A minibinder for a BlaI/MecI/CopY family transcriptional regulator

The binder covers a largely helical surface of this Sphingomonadales regulator, where loops and a little strand add to a mix of nonpolar and charged side chains. All structures and shifts in binding described here come from computation, and no measurement confirms them.

Target sequence: MGRATRIEWLPQRERQIAEIVLQHGSLSASEIMASIGTPLTNSAVRSMLRRLEAKGVLRHQKRGKCFLYELAAPDEEACRRALREVSEAYFGASLGNAVEVLLAMVEAQDPAEAARLRERLANGTAREH

Starting binder: MSKEKQEKFAVLLILYLKLTKLLKNMQKKAKESGDDSEKSKRQIKKLSEFIDAIAKIMDEEFG

In silico complex, binder last:
């Protein structure tokens, strides 16, 4: 009796906020409140934003007197390590297939970046050192 | 949760959210342009499978 996987890794309101920020790119707390559309207090929204920052999901930048929130930009090496782990967990020894999927996706948006990533991964390490 | 686990959580979740948005955009563009090519279908399917792999790891480690 299997169910489709769901994103339960964040409380529902926190996930909603993260998705709103992803959709719009960069938002103030009041803009996030307006986008949620539910009766949440300013204090509750700020508390959730603080928790999302503590989890590393969001970061803020100060613009004038207010904070603008955006998705965090994880370290490139941490991203590479996570991608490798996902590939090993699902494709077994077929790391190349996972990399091909990711490169194809990047190539659709930015061919020059895909070429740089392909070159880096060809010279890169599988963490064997 | 350890600091290493928290970092892994954040990276995987952010990747999941970004790739899910990318998948939706690819599907929307394919539908709007009528692109029914095997290359487009294969890319969408493989991206979807990769996103599912991330979700499975997240469920196992952070669910």

Each variant alters the parent, the best design so far. Changes always refer to the binder, whose two helices meet the target.

Problem: How does a variant with F9K, I14S, K21D and I57V fare?

Solution: It underperforms badly in silico, with no reliable placement. In the parent, F9 lies against target W9, L10 and K55, and I14 against target V57, A72 and P74. Polar replacements probably suit these largely nonpolar patches poorly.

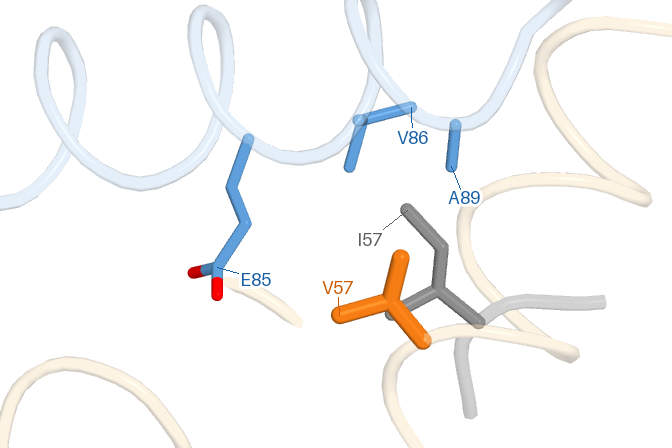
I57V near target E85, V86 and A89, with the old side chain gray, the new one orange and target residues blue. These views use one predicted model apiece and draw its polar contacts as dashes; the discussion ignores those that don't recur across predictions.

Problem: What follows from D52F, A55S and D59W?

Solution: The modelled interface deteriorates. A55 and D59 both contact target W9, D59 through a hydrogen bond, and neither replacement does. The binder shifts, and its Y16 and M58 also leave that tryptophan, suggesting a lost anchor.

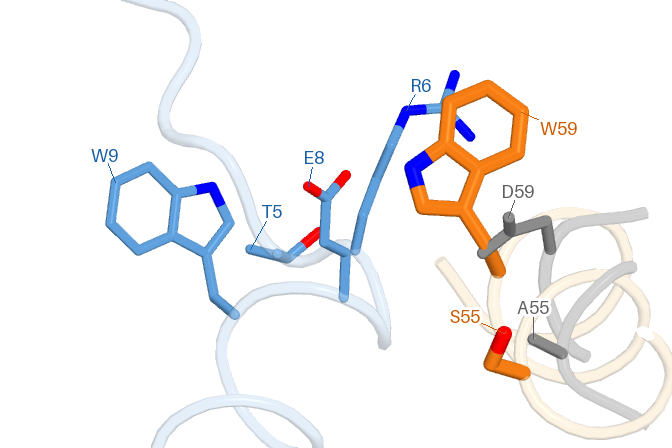
D59W and A55S near target T5, R6, E8 and W9.

Problem: What do I14N and L17F do?

Solution: The pair is predicted to be very harmful, leaving the binder's position uncertain. Asparagine brings an amide to a nonpolar contact, while phenylalanine may crowd target A18, E19 and L22, which L17 only grazes.

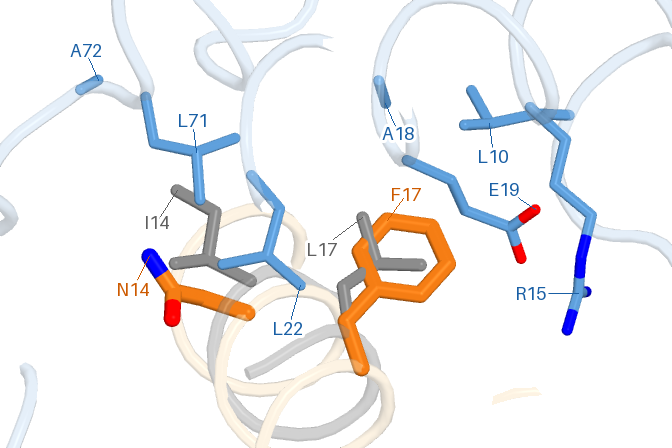
L17F and I14N near target L10, A18, L22 and A72.

Problem: How do L17Y, L22Y, A53E and K56S compare with the parent?

Solution: They are far inferior by the score, and no dependable complex emerges. Rings replace leucines, one of which touches target M105, and a charge replaces the methyl against target Y90. Any of these could be responsible.

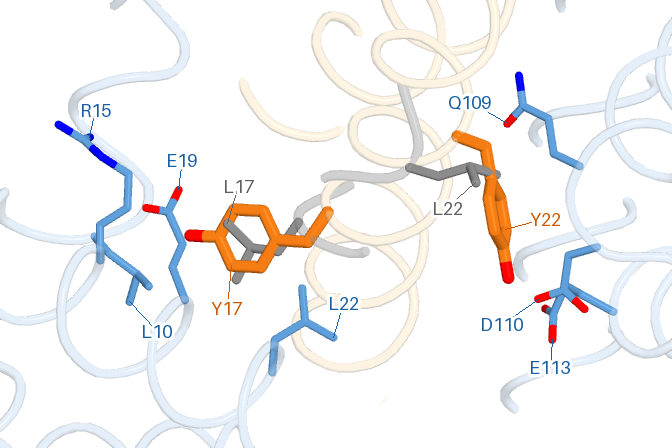
L17Y and L22Y near target R15, E19, L22 and Q109.

Problem: What happens with I57P and F62H?

Solution: The variant underperforms in silico. I57 rests against target E85, V86 and A89, whereas proline reaches only target Y90, and the binder moves. Proline lacks a backbone NH and may distort the second helix.

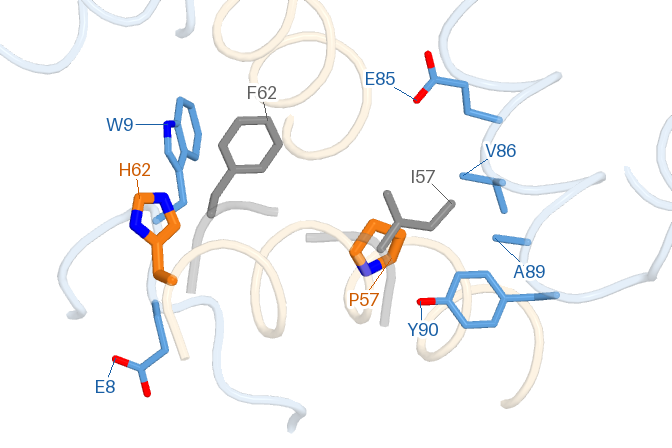
I57P and F62H near target E8, W9, V86 and Y90.

Problem: What is the effect of K18R and I57L?

Solution: The modelled interface improves, and this becomes the parent. R18 keeps lysine's contact with target L71 and adds target L22, plausibly through its longer reach. L57 holds target E85 and V86 but releases A89. Binder E7 also gains a salt bridge to target R81.

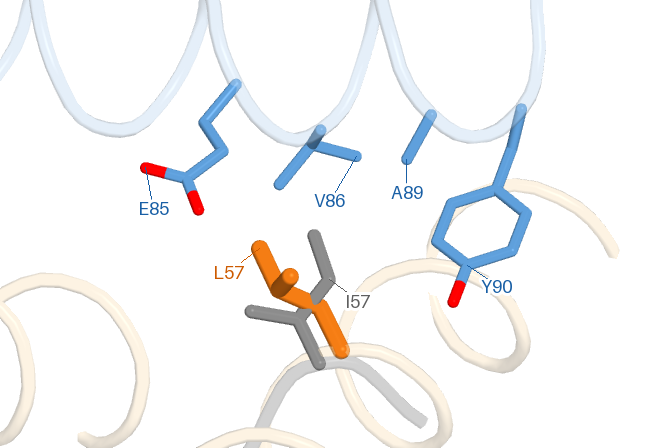
I57L near target E85, V86, A89 and Y90.

Problem: How do E7Q, A53M, K56R and D59T fare?

Solution: They are predicted to be strongly harmful. Neutral Q7 loses the salt bridge to target R81 and the contact with target A78, which may contribute. M53 still meets target Y90, and T59 still hydrogen-bonds to target W9.

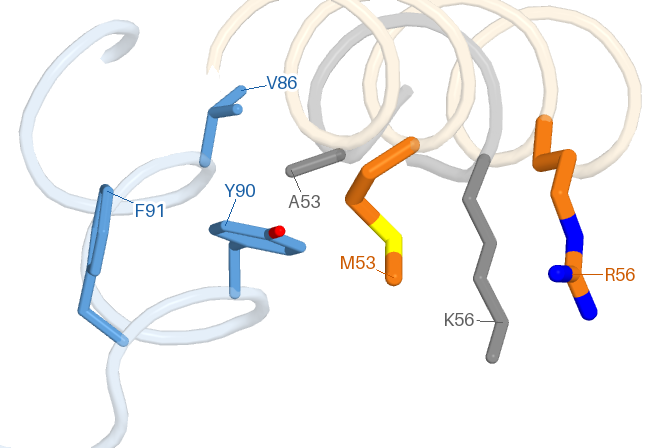
A53M and K56R near target V86, Y90 and F91.

Problem: What comes of Q6L, I14V, K56M and D59E?

Solution: The modelled interface deteriorates sharply. The smaller V14 trades target A72 for L71, and the longer E59 loses the hydrogen bond to target W9. Binder E7's salt bridge also disappears. M56's new contacts with target R3 and Y90 apparently cannot compensate.

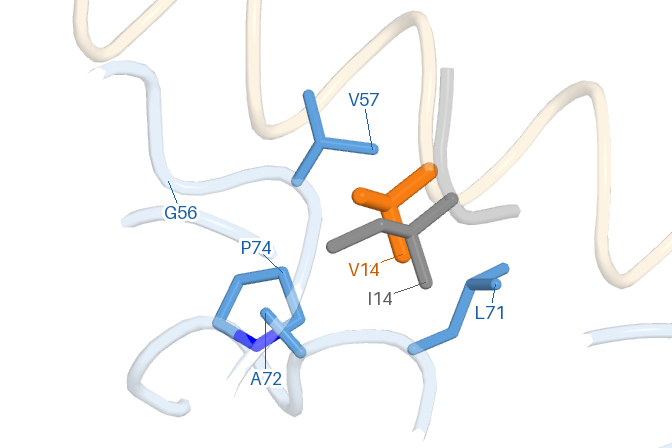
I14V near target V57, L71, A72 and P74.

Problem: What about I14E, K21V, L47F and E60Y?

Solution: This variant is far inferior by the score and cannot be placed with confidence. Burying a carboxylate where I14 meets target A72 and P74 is probably costly, though the contacts of K21 with target L22 and L47 with target M105 are also at stake.

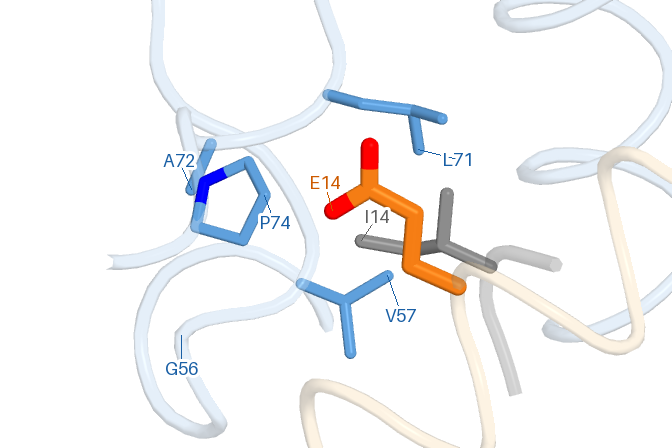
I14E near target V57, L71, A72 and P74.

Problem: What do L13M, L22R and K46R bring?

Solution: The variant outperforms the parent in silico and replaces it. Flexible M13 keeps leucine's contacts with target W9, L10 and V57. R46 settles against target V101, which lysine only brushes, and binder I14 regains target V57. These gains may outweigh R22's looser contact with target M105 and Q109.

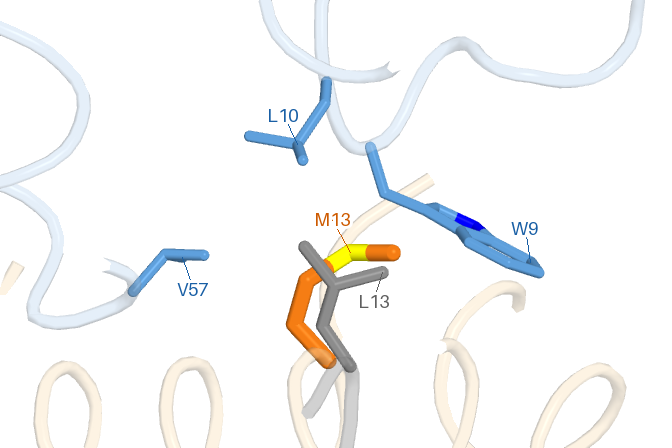
L13M near target W9, L10 and V57.

Problem: How does the design respond to V11N and D59N?

Solution: The modelled interface deteriorates greatly. V11 sits among target P74, A78, C79 and A82, but polar N11 retains only A78. N59 keeps its hydrogen bond to target W9 and adds others to the target backbone, so position 11 is the likelier cause.

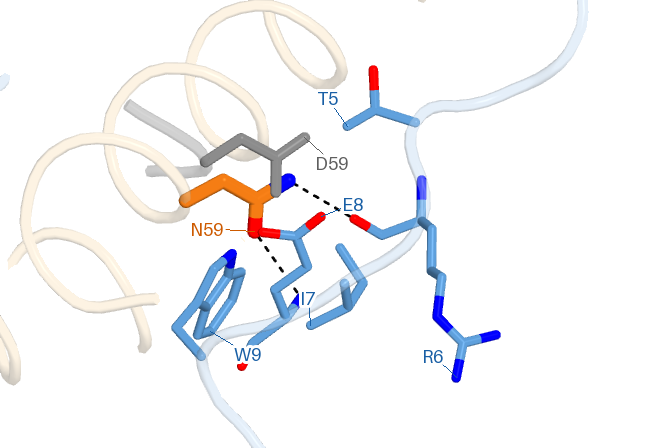
D59N near target R6, E8 and W9.

Problem: What results from V11T, L12W, L15K and R46K?

Solution: The variant underperforms severely in silico, with no trustworthy arrangement. A hydroxyl enters V11's nonpolar site, a large ring replaces L12 against target A82, and a charge replaces L15 against target L83. Each could disrupt the fit.

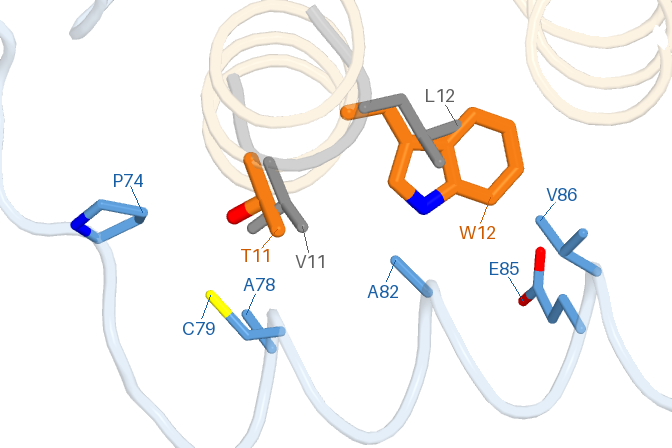
V11T and L12W near target P74, A78, C79 and A82.

Problem: How do M13K, R18F, E49F and A55T perform?

Solution: They are predicted to be very harmful, and the binding mode becomes uncertain. Lysine brings charge to M13's nonpolar site at target W9, L10 and V57, a plausible penalty. Rigid F18 may also fit target L22 and L71 less well than arginine.

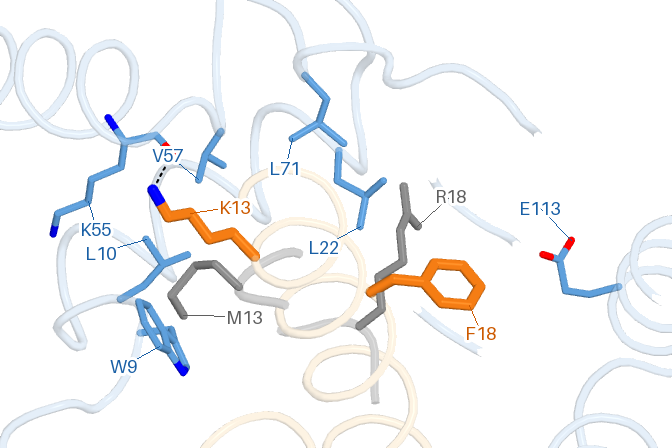
M13K and R18F near target W9, L10, L22 and L71.

Problem: What happens with Q6E, M13L, R18L and K21S?

Solution: The result is much inferior by the score. L18 loses target L71, and S21 loses target Q23 and scarcely reaches target L22, suggesting that length matters here. The binder shifts, and both L13 and D59 lack the parent's contacts with target W9.

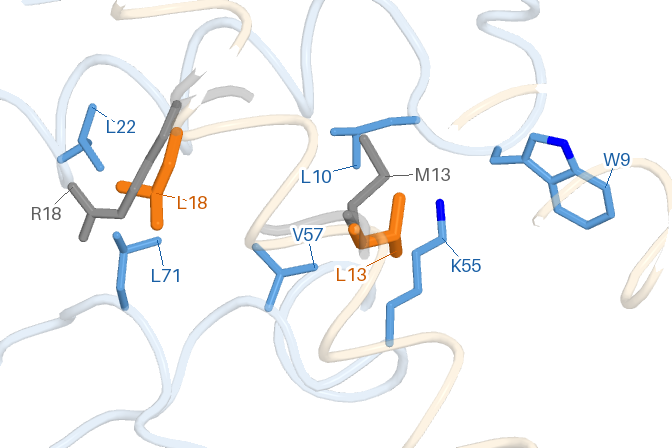
M13L and R18L near target W9, L10, L22 and L71.

Problem: What is the effect of F9W, K21Y and R46K?

Solution: Together they are predicted to be harmless, and the parent stays. The larger ring at position 9 adds target V57, and Y21 keeps target L22 and Q23. However, K46 loses target V101, and binder M13 and Y16 leave target W9. Gains and losses may cancel.

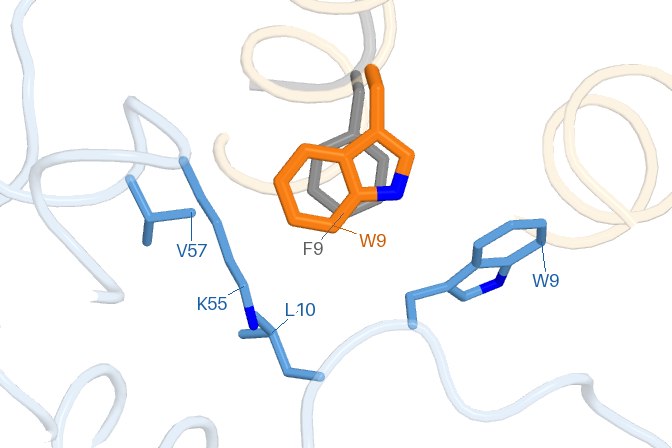
F9W near target W9, L10, K55 and V57.

Problem: How do L12Y, K24E, I54M and L57V fare?

Solution: This variant is superior by the score and becomes the parent. Y12 keeps leucine's contact with target A82 and adds a hydrogen bond to target E85. M54 still meets target V86, V57 exchanges target E85 for Y90, and position 24 makes no lasting contact. The benefit cannot be assigned to one change.

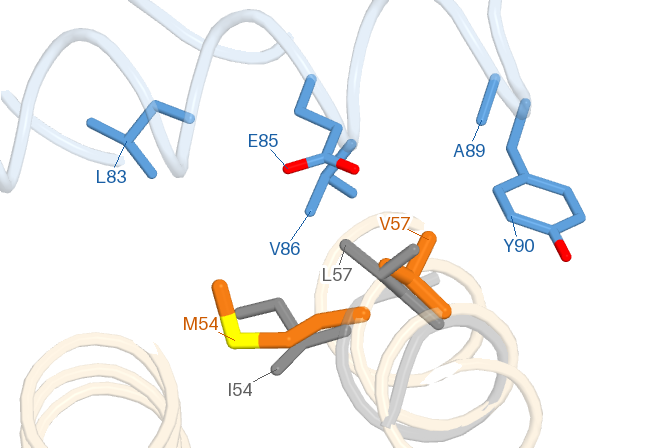
L57V and I54M near target L83, E85, V86 and Y90.

Problem: What follows from L17H, E49D and E60F?

Solution: The modelled interface deteriorates drastically, leaving no convincing placement. L17 lightly contacts a stretch including target A18, E19 and L22, where a ring may again be too wide. The shorter D49 might also miss target F91, which E49 reaches.

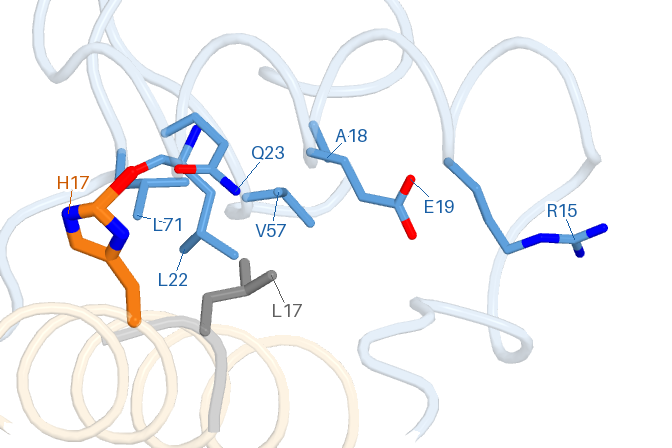
L17H near target R15, A18, E19 and L22.

Problem: What do Y12F and K21H do?

Solution: The variant roughly ties in silico, so the parent stays. F12 loses the hydrogen bond but lies against target A82, E85 and V86, suggesting the hydroxyl is dispensable. H21 keeps lysine's contact with target L22 and adds target Q23.

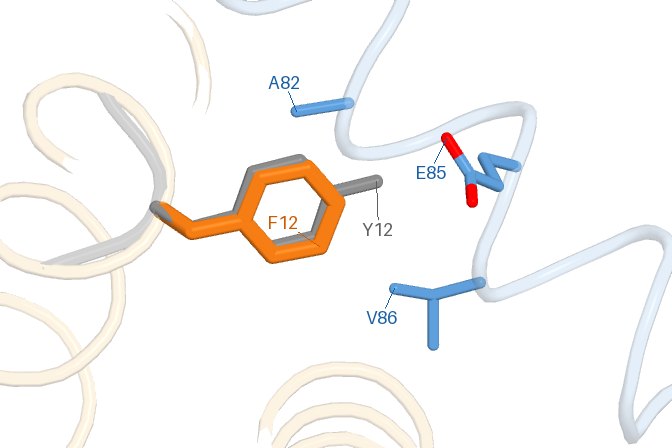
Y12F near target A82, E85 and V86.

The best design carries L12Y, L13M, K18R, L22R, K24E, K46R, I54M and I57V relative to the start. It is far superior by the score, and its interface is predicted with confidence.

Final binder: MSKEKQEKFAVYMILYLRLTKRLENMQKKAKESGDDSEKSKRQIKRLSEFIDAMAKVMDEEFG

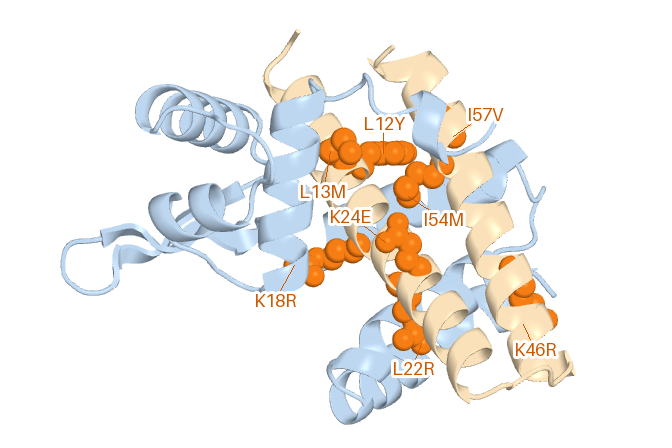
The final complex, with the target pale blue, the binder pale orange and side chains that differ from the start as orange spheres.

What does this target want? Because changes came in groups, these preferences are inferences. The predictions favor a nonpolar face on the binder's first helix: an aromatic at 9 and methionine or leucine at 13 for target W9 and L10, valine at 11 for target P74 and A78, isoleucine at 14 for target V57, A72 and P74, and leucine at 15 for target C79 and L83. Tyrosine or phenylalanine suits position 12, and arginine at 18 spans target L22 and L71. Position 21 accepts lysine, tyrosine or histidine.

On the second helix, the predictions favor keeping F50, which lies against target L83, V86, F91 and V101, with nonpolar residues at 54 and 57 covering target V86. A55, M58 and the hydrogen-bonding D59 surround target W9. They disfavor polar residues at 11 and 14, charges at 13 and 15, rings at 17, shorter side chains at 18 and 21, and proline at 57.